# Fitting a minibinder to a bacterial phosphatase

The starting design is a 75-residue minibinder that rests its second helix and a loop against a bacterial protein-tyrosine-phosphatase. All structures here are computed, so every effect on binding is a prediction, not a measurement.

Target: MLSFFKNKVSITTLFTNEFVDIHSHLLPGIDDGSKNMDETIALIKKMRGYGIQNFIITPHIMEGVWENSIDTILPKLTALKSELESHNLTDISIRAAAEYMLDSNFNRLLEQQQLLPLKDTKILIEMSYINPPVNLYEILFNIQIAGYQPILAHPERYSFFHKKHNEYAKLKEAGCLFQLNLLSLSNYYGKDTHKIALRLLEDNLIDFVGTDTHANRHLSYLESINNPKILKLIAPIFKNNAEFK

Starting binder: MSKLLKRLEKRLKKILAKLSISKDGRTLTFHLKTPDGKKEFTVTIKLPEVEDPEDYPVSHIVWAVLQAYKRVVSQ

Modelled complex:
Amino acid sequence: MLSFFKNKVSITTLFTNEFVDIHSHLLPGIDDGSKNMDETIALIKKMRGYGIQNFIITPHIMEGVWENSIDTILPKLTALKSELESHNLTDISIRAAAEYMLDSNFNRLLEQQQLLPLKDTKILIEMSYINPPVNLYEILFNIQIAGYQPILAHPERYSFFHKKHNEYAKLKEAGCLFQLNLLSLSNYYGKDTHKIALRLLEDNLIDFVGTDTHANRHLSYLESINNPKILKLIAPIFKNNAEFK
Amino acid sequence: MSKLLKRLEKRLKKILAKLSISKDGRTLTFHLKTPDGKKEFTVTIKLPEVEDPEDYPVSHIVWAVLQAYKRVVSQ
């Protein structure tokens, strides 16, 4: 049977007013995400059009590359809140945390208790896509001894785990939570990453989701995710993000 | 590809002597030197798969090169 009116049901229909996007790069001019305030506002307006009202923006903190800190992040957050108010976007709740590369600077911040959590004690971390830190499990242990709970961003994107199927369960057993990048449910990051994302969902290893939005092109790929089986698989996880409200 | 290499060369110009790419376009070799010229070495990185070459993770590649550089010069 042929239809002239295609159903536009996509993953964006799963957002509700309880959803919190815990991973994005929307602060202007601070990292490889949004370049300026006009772009930030445009991205937030488009995401608001999907029903997203609650944001925790997570700029990169990467030693030698993105030298960010609480002192660089919070003033930009304050400016963004003021800009949202001037645009009458009063239904937007916005906070800031960070996406921490597991490097020497991270270890210093951890020892000094100067991390910026998503909420309470949950912190968002990442690794190089080339290789994990040699002492990954020691770092995870130290995070937890310091009173934090680690959330590993986009575990599906680390190709060095793709042929080591039991490594994901080992990370979870060590106390690590997982935040899936929604774009991995498209082919944006390649077929292998897509397959791993689906397997992690099928294995019930994913705790939270995030958009990892940097630019408008990411939102275009997000809109393209419309496979009913994928939507059914991911829908229960969207509810978990309400924890960060 | 030439856009990716140009971005990487710009970000690493203080320590980069030469940047080359394998025939299959998947492996980068960074020929690095210290500012005093006393140490020269290479770092090889396999590019992650991305749908659009614009989305190669330049920051993560630069970070990985800088970490390798720091490791060598601290010895």
């Amino acid at each position: 049977m042929l239809s002239f009116f295609k159903n536009k049901v996509s993953i964006t229909t799963l957002f509700t007013n309880e959803f919190v996007d815990i991973h994005s790069h929307l602060l202007p001019g601070i990292d490889d995400g949004s370049k300026n305030m006009d772009e930030t506002i445009a991205l937030i307006k488009k995401m608001r059009g999907y029903g997203i009202q609650n944001f925790i923006i997570t700029p990169h903190i990467m030693e030698g590359v993105w030298e960010n800190s609480i002192d660089t992040i919070l003033p930009k957050l304050t400016a963004l809140k003021s800009e949202l108010e001037s645009h009458n976007l009063t239904d937007i709740s916005i906070r800031a945390a960070a996406e921490y590369m597991l490097d020497s600077n991270f270890n210093r911040l951890l020892e000094q208790q100067q991390l910026l959590p998503l909420k309470d004690t949950k912190i968002l971390i990442e690794m190089s896509y080339i290789n994990p830190p040699v002492n990954l499990y020691e770092i995870l242990f130290n995070i937890q001894i310091a009173g934090y709970q680690p959330i590993l961003a986009h575990p599906e994107r680390y190709s060095f785990f793709h042929k080591k199927h039991n490594e994901y369960a080992k990370l979870k057993e060590a106390g690590c939570l997982f935040q899936l990048n929604l774009l991995s449910l498209s082919n944006y990051y390649g077929k292998d990453t897509h397959k791993i994302a689906l397997r992690l969902l099928e294995d019930n290893l994913i705790d939270f989701v995030g958009t990892d939005t940097h630019a408008n092109r990411h939102l275009s790929y997000l809109e393209s995710i419309n496979n009913p089986k994928i939507l059914k698989l991911i829908a229960p996880i969207f509810k978990n993000n309400a924890e960060f409200k | 590809m030439s856009k990716l290499l140009k971005r990487l060369e710009k970000r690493l110009k203080k320590i980069l002597a030469k940047l080359s790419i394998s025939k299959d376009g998947r492996t980068l070799t960074f020929h690095l030197k210290t500012p005093d010229g006393k140490k020269e070495f290479t770092v090889t990185i396999k590019l992650p798969e991305v749908e659009d070459p614009e989305d190669y993770p330049v920051s993560h590649i630069v970070w990985a090169v800088l970490q390798a550089y720091k490791r060598v010069v601290s010895q």

The site consists mostly of target loops. The binder's helix sets His60 and Trp63 against the target's Met62 and Met101, while its loop reaches the target's Tyr188 and Arg217.

Each candidate modifies the baseline, the best design so far. Changed residues are always the binder's, and the partners they touch are the target's.

## The central helix and its neighbors

Problem: Asp55 hydrogen-bonds to Tyr188 and pairs with Arg217; His60 hydrogen-bonds to Glu126. Would Asp55Leu + His60Trp make a stronger or weaker candidate?

Solution: Much weaker, the prediction says. No reliable pose emerges, though losing two polar anchors is a plausible cause.

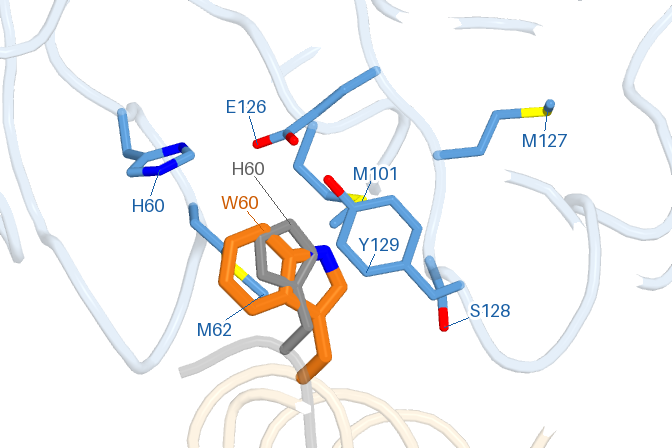
His60Trp near target Met62 and Glu126, with the old side chain gray, the new one orange and target residues blue. Each close-up shows one of several predicted models, with close polar atoms joined by dashes; the discussion ignores those that don't recur across predictions.

Problem: Arg11 grazes Val65, Glu51 shares a backbone hydrogen bond with Tyr188, and Trp63 covers both methionines and bonds to Asp103. Would Arg11Val + Glu51Met + Trp63Val make binding worse or better?

Solution: Far worse, as modeled. The binder's placement is uncertain, so contacts cannot assign blame.

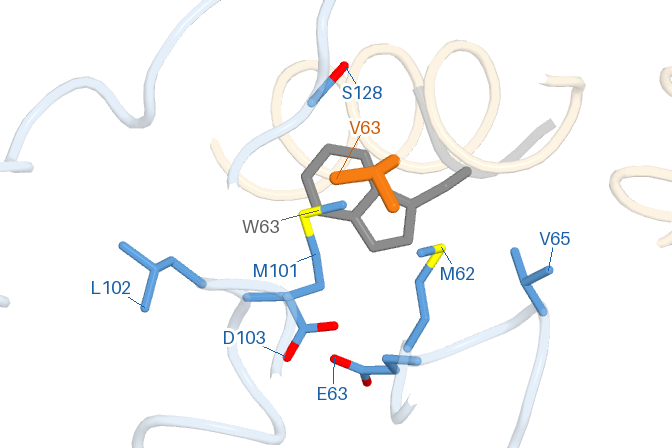
Trp63Val beside target Met62, Met101 and Asp103.

Problem: His60 bonds to Glu126, Leu66 rests on Gly64, and Gln67 brushes Glu63. Which way does His60Met + Leu66Tyr + Gln67Tyr shift affinity?

Solution: Predicted affinity falls steeply, with no dependable pose. Methionine cannot reproduce histidine's hydrogen bond, which may contribute.

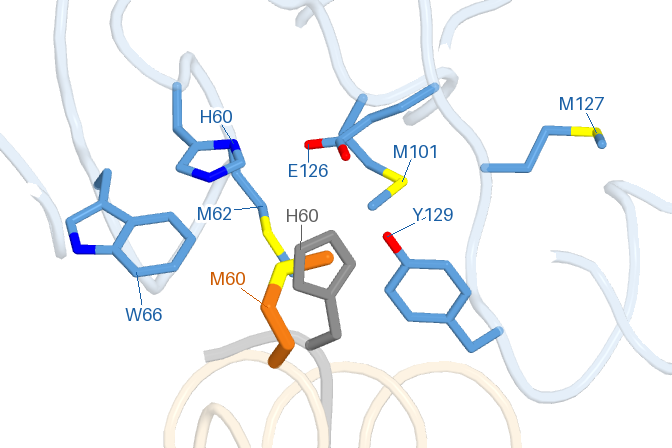
His60Met near target Met62, Glu126 and Tyr129.

Problem: Asp55, His60 and Trp63 hydrogen-bond to Tyr188, Glu126 and Asp103, respectively. Would binding be better or worse after Asp55Tyr + His60Leu + Trp63Ser?

Solution: Much worse, by prediction. No convincing complex forms, perhaps because three anchors change at once.

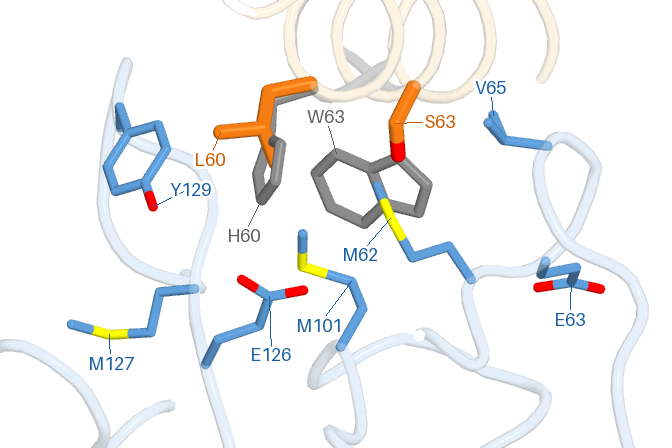
Trp63Ser and His60Leu laid onto the baseline pose, near target Met62, Met101 and Glu126.

## The flanks of the helix

Problem: Ile45, on the third strand, leans on Ile130, while Ala64 just reaches Ser128 and Ile130. Is Ile45Gly + Ala64Val worse than the baseline?

Solution: No, it is predicted to be equivalent, and the baseline stays. Val64 presses against Ile130, possibly replacing the contact Gly45 largely gives up.

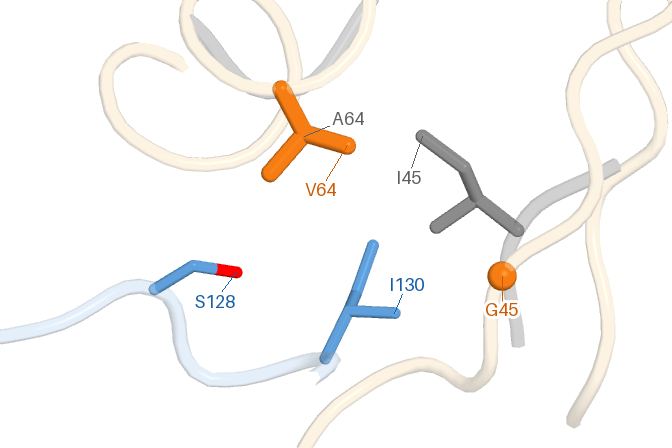
Ala64Val and Ile45Gly beside target Ser128 and Ile130.

Problem: His60 bonds to Glu126, and Lys70 forms a salt bridge with Glu63. Is binding preserved with His60Glu + Lys70Gly?

Solution: No, predicted binding is greatly reduced, and the pose is unresolved. Glu60 would probably repel Glu126, and glycine cannot form the salt bridge.

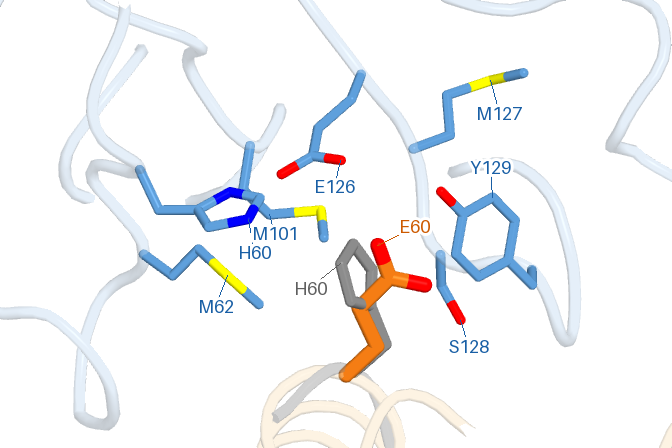
His60Glu laid onto the baseline pose, near target Glu126 and Tyr129.

Problem: Arg11, on the first helix, grazes Val65, and the loop's Glu49 sits near the similarly charged Asp192. Would Arg11Phe + Glu49Pro be stronger or weaker?

Solution: Stronger, as computed, and it becomes the baseline. Phe11 nestles against Val65 and Trp66, while Pro49 skims Tyr189. Added hydrophobic contact, relief of charge repulsion or both could explain the gain.

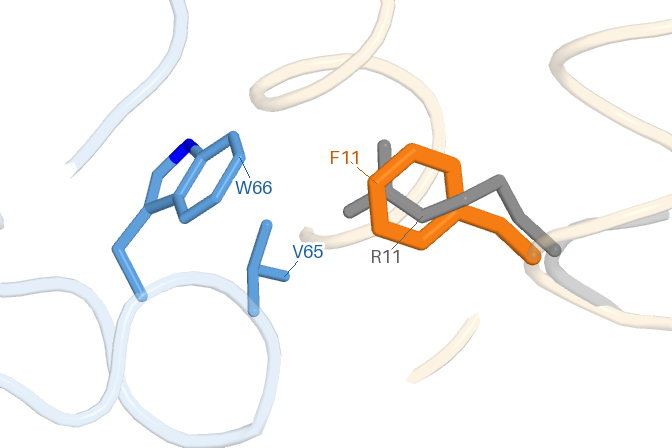
Arg11Phe beside target Val65 and Trp66.

## The loop and the helix face

Problem: Glu51 touches Asn187, Tyr188 and Tyr221; Ser59 touches Met62 and hydrogen-bonds to Trp66. Would Glu51Arg + Ser59Glu make binding worse or better?

Solution: Far worse, in the model. Arg51 loses the backbone bond to Tyr188, Glu59 approaches Asp32, and the binder's Phe11 leaves Trp66. Repulsion between the acids and a loosened loop may both matter.

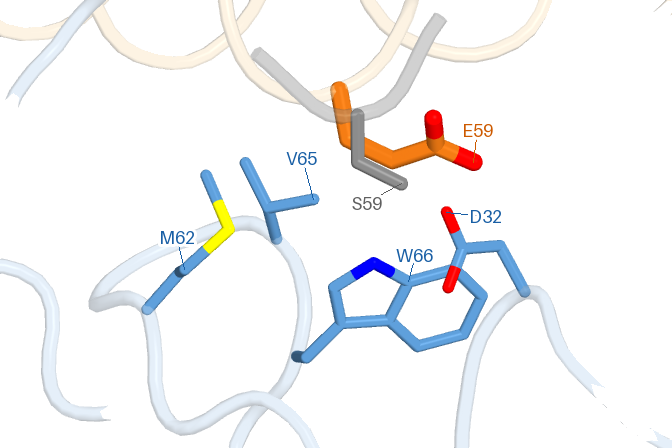
Ser59Glu near target Asp32, Val65 and Trp66.

Problem: Pro49 skims Tyr189, and Leu66 rests on Gly64. Which way does Pro49Ile + Leu66Tyr move affinity?

Solution: Downward, by prediction. Ile49 still only skims Tyr189, and Tyr66 adds contact with Glu63, so the contacts leave the drop unexplained.

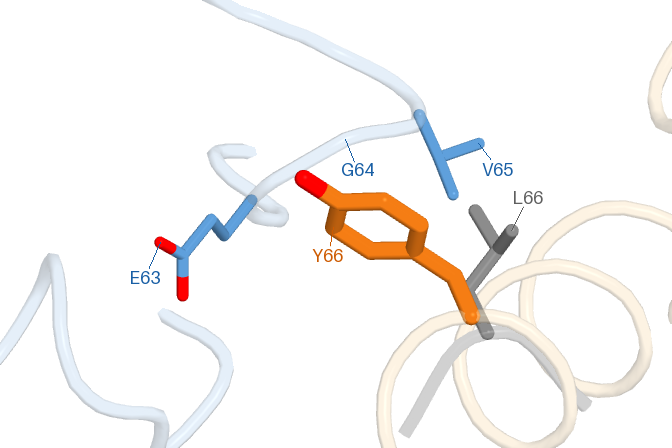
Leu66Tyr beside target Glu63 and Gly64.

Problem: Glu51 holds Tyr188 through its backbone, and Ser59 bonds to Trp66. Would binding be better or worse after Glu51Ala + Ser59Gly?

Solution: Better, as modeled, and both changes carry forward. Ala51 keeps the backbone bond, while Gly59 makes only light contact. The binder's Asp52 and Glu54 now engage Arg217, suggesting that smaller side chains let the loop settle more favorably.

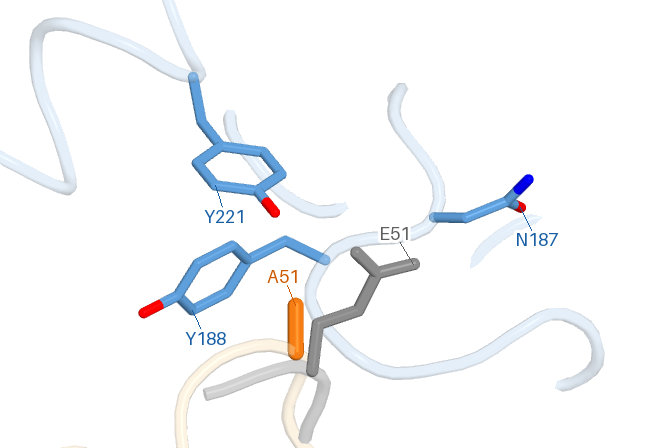
Glu51Ala near target Asn187, Tyr188 and Tyr221.

Problem: Ala51 lies against Tyr188 and Tyr221, and Trp63 bonds to Asp103. Is Ala51Trp + Trp63Tyr worse than the baseline?

Solution: Yes, it is predicted to be worse. Trp51 reaches Tyr189 and Gly190 but loses the backbone bond, and Tyr63 keeps its packing without bonding to Asp103. Either loss could contribute.

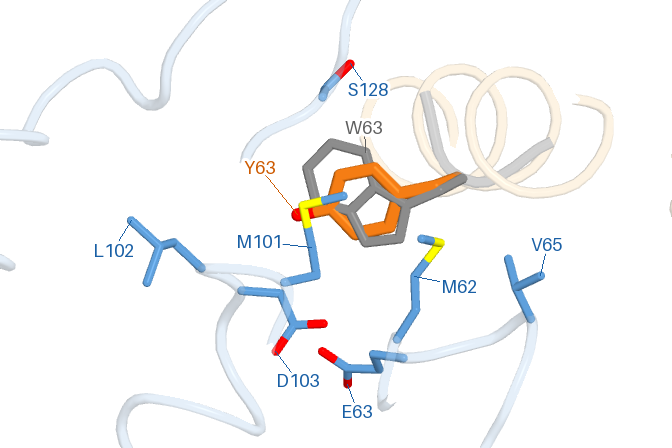
Trp63Tyr beside target Met62, Met101 and Asp103.

Problem: Gly59 lightly touches Met62, Val65 and Trp66, while Trp63 covers the methionines. Does binding survive Gly59Leu + Trp63Lys?

Solution: No, computed binding drops sharply, without a trustworthy pose. Leucine may crowd a tight spot, and charged lysine probably suits the methionines poorly.

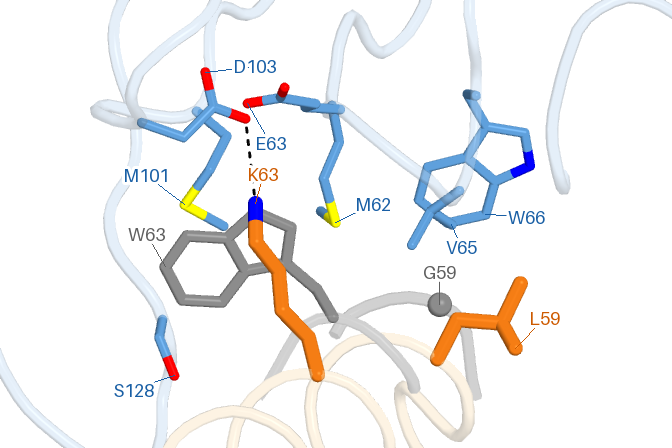
Trp63Lys and Gly59Leu near target Met62, Trp66 and Met101.

Problem: Val50 leans on Tyr189, and Gly59 sits by Trp66. Would Val50Trp + Gly59Tyr be a stronger or weaker candidate?

Solution: Much weaker, by prediction. The binder cannot be placed reliably, perhaps because one or both rings lack room.

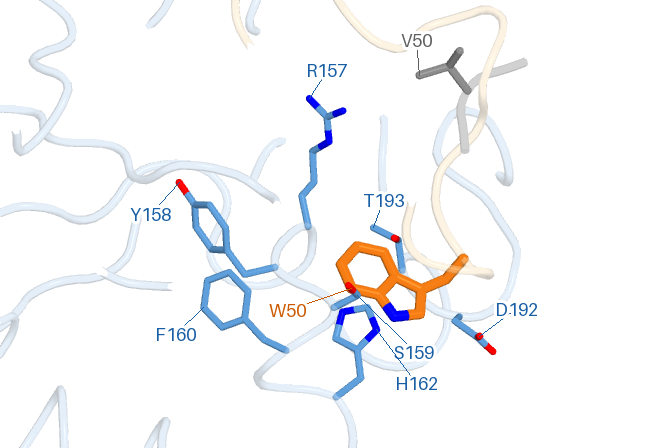
Val50Trp laid onto the baseline pose, near target Tyr158, Ser159 and Asp192.

## Around the methionine patch

Problem: Ile45 touches Ile130, Glu54 pairs with Arg217, and His60 bonds to Glu126. Would Ile45Gln + Glu54Lys + His60Phe make binding worse or better?

Solution: Far worse, as computed. Gln45 keeps its contact, but Phe60 fills the site without bonding to Glu126. The binder's Asp52 and Lys54 now make no salt bridge to Arg217. Packing apparently cannot replace these polar interactions.

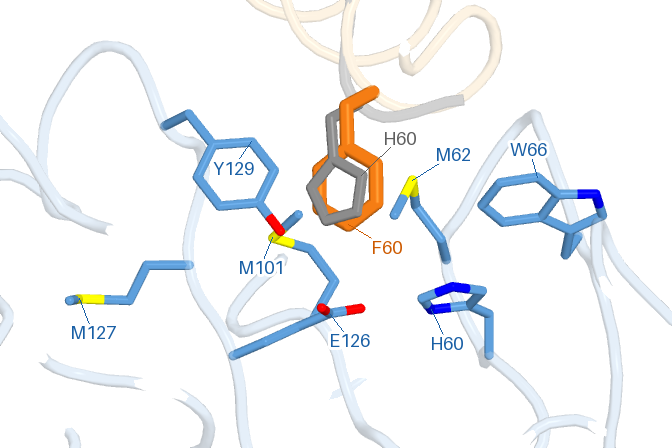
His60Phe among target Met62, Met101, Glu126 and Tyr129.

Problem: Pro48 grazes Tyr129, and Trp63 spans the methionines, Asp103 and Ser128. Which way does Pro48Leu + Trp63Val shift affinity?

Solution: Neither way; predicted affinity is similar, and the baseline stays. Val63 retains the methionines, Leu48 reaches Ser159, and the binder's His60 gains a backbone hydrogen bond with Ser128. These may offset lost bonds to Asp103 and Arg217. Valine here was therefore probably not the sole cause of the earlier collapse.

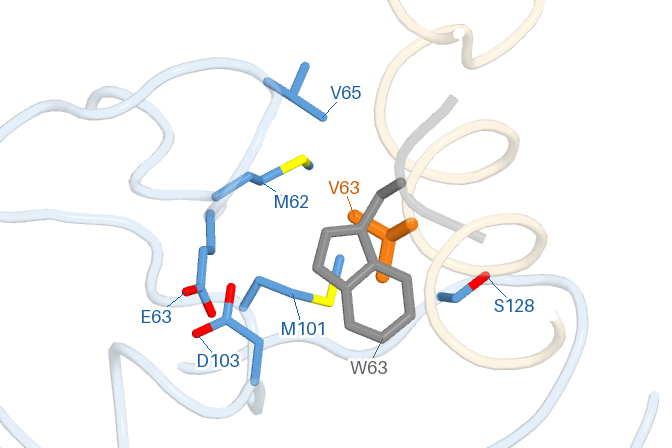
Trp63Val near target Met62, Met101 and Ser128.

Problem: Pro48 grazes Tyr129, Asp55 holds Tyr188, Arg217 and His218, and His60 bonds to Glu126. Would binding be better or worse after Pro48Phe + Asp55Tyr + His60Tyr?

Solution: Worse, in the model. Phe48 meets Tyr129 and Tyr60 keeps a bond to Glu126, but Tyr55 merely rests on Arg217, and the binder's Ala51 loses its backbone bond. The weakened loop is the likely cost.

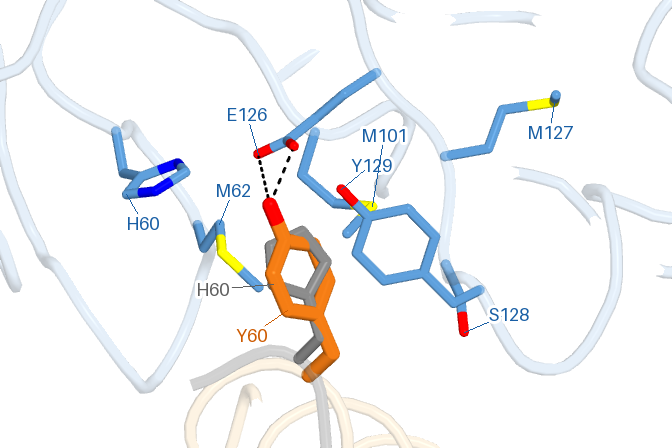
His60Tyr beside target Met101, Glu126 and Tyr129.

Problem: Pro49 lies against Tyr189 and Gly190, and Trp63 covers the methionines and bonds to Asp103. Is Pro49Tyr + Trp63Ile worse than the baseline?

Solution: No, it is expected to be equivalent, and is not carried forward. Tyr49 keeps both partners, while Ile63 touches Met62, Val65 and Met101. Hydrophobic contact here seems to matter more than the Asp103 bond.

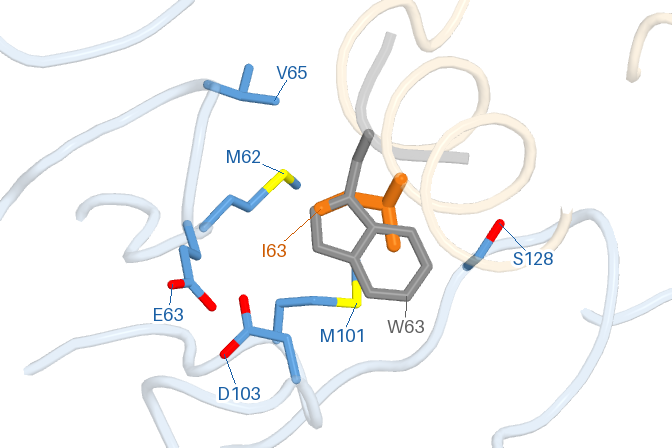
Trp63Ile near target Met62, Val65 and Met101.

Problem: Val62 leans on Val65, Trp63 covers the methionines, and Ala64 just reaches Ser128 and Ile130. Is binding preserved with Val62Ala + Trp63Phe + Ala64Asp?

Solution: Preserved and improved, by prediction, making this the baseline. Ala62 eases off Val65, Phe63 contacts Met62, Met101 and Asp103, and Asp64 hydrogen-bonds to Ser128 while touching Ile130. That new bond may help, though no single change can take the credit.

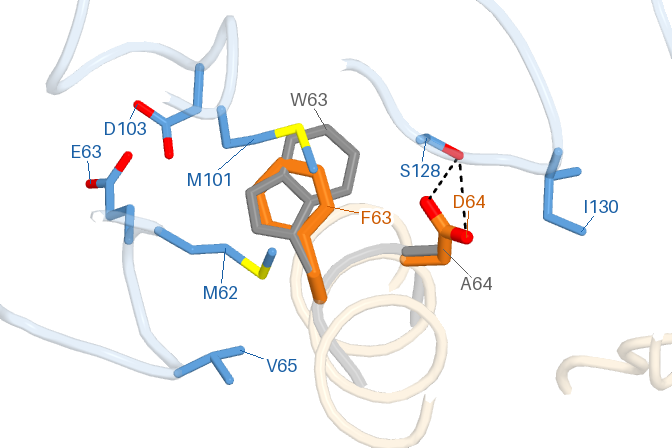
Trp63Phe and Ala64Asp beside target Met62, Met101, Ser128 and Ile130.

## The whole interface

The best design carries Arg11Phe + Glu49Pro + Glu51Ala + Ser59Gly + Val62Ala + Trp63Phe + Ala64Asp. It is predicted to bind far better than the start, with a confidently modeled interface.

Final binder: MSKLLKRLEKFLKKILAKLSISKDGRTLTFHLKTPDGKKEFTVTIKLPPVADPEDYPVGHIAFDVLQAYKRVVSQ

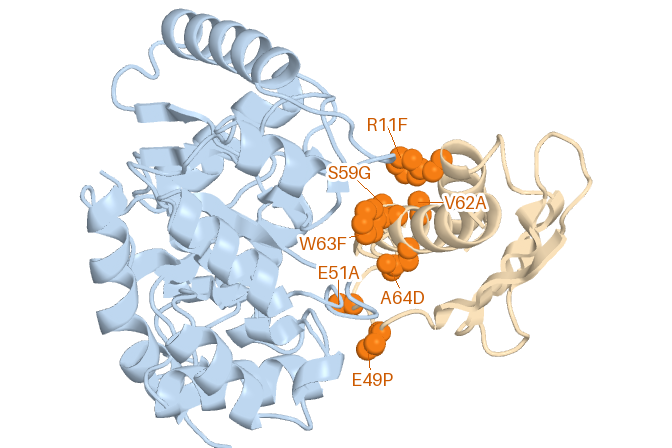
The final complex, with the target pale blue, the binder pale orange and side chains that differ from the start as orange spheres.

On the binder's central helix, the predictions favor histidine at 60 to bond with Glu126 and a hydrophobic side chain at 63 to cover Met62 and Met101. Phenylalanine serves in the best design, while valine and isoleucine can be tolerated. Around that core, they favor tiny Gly59, Asp64 bonded to Ser128, and Phe11 against Val65 and Trp66. The binder's Ile45, Leu66 and Lys70 retain their contacts with Ile130, Gly64 and Glu63.

In the binder's loop, they favor a small residue at 51 that preserves the backbone bond to Tyr188, and acidic residues near Arg217, especially Asp55.

They disfavor bulk at binder positions 51 and 59, replacements for His60 or Asp55, and acids facing the target's Asp32, Glu126 or Asp192. Because every candidate combines changes, each of these preferences remains an inference.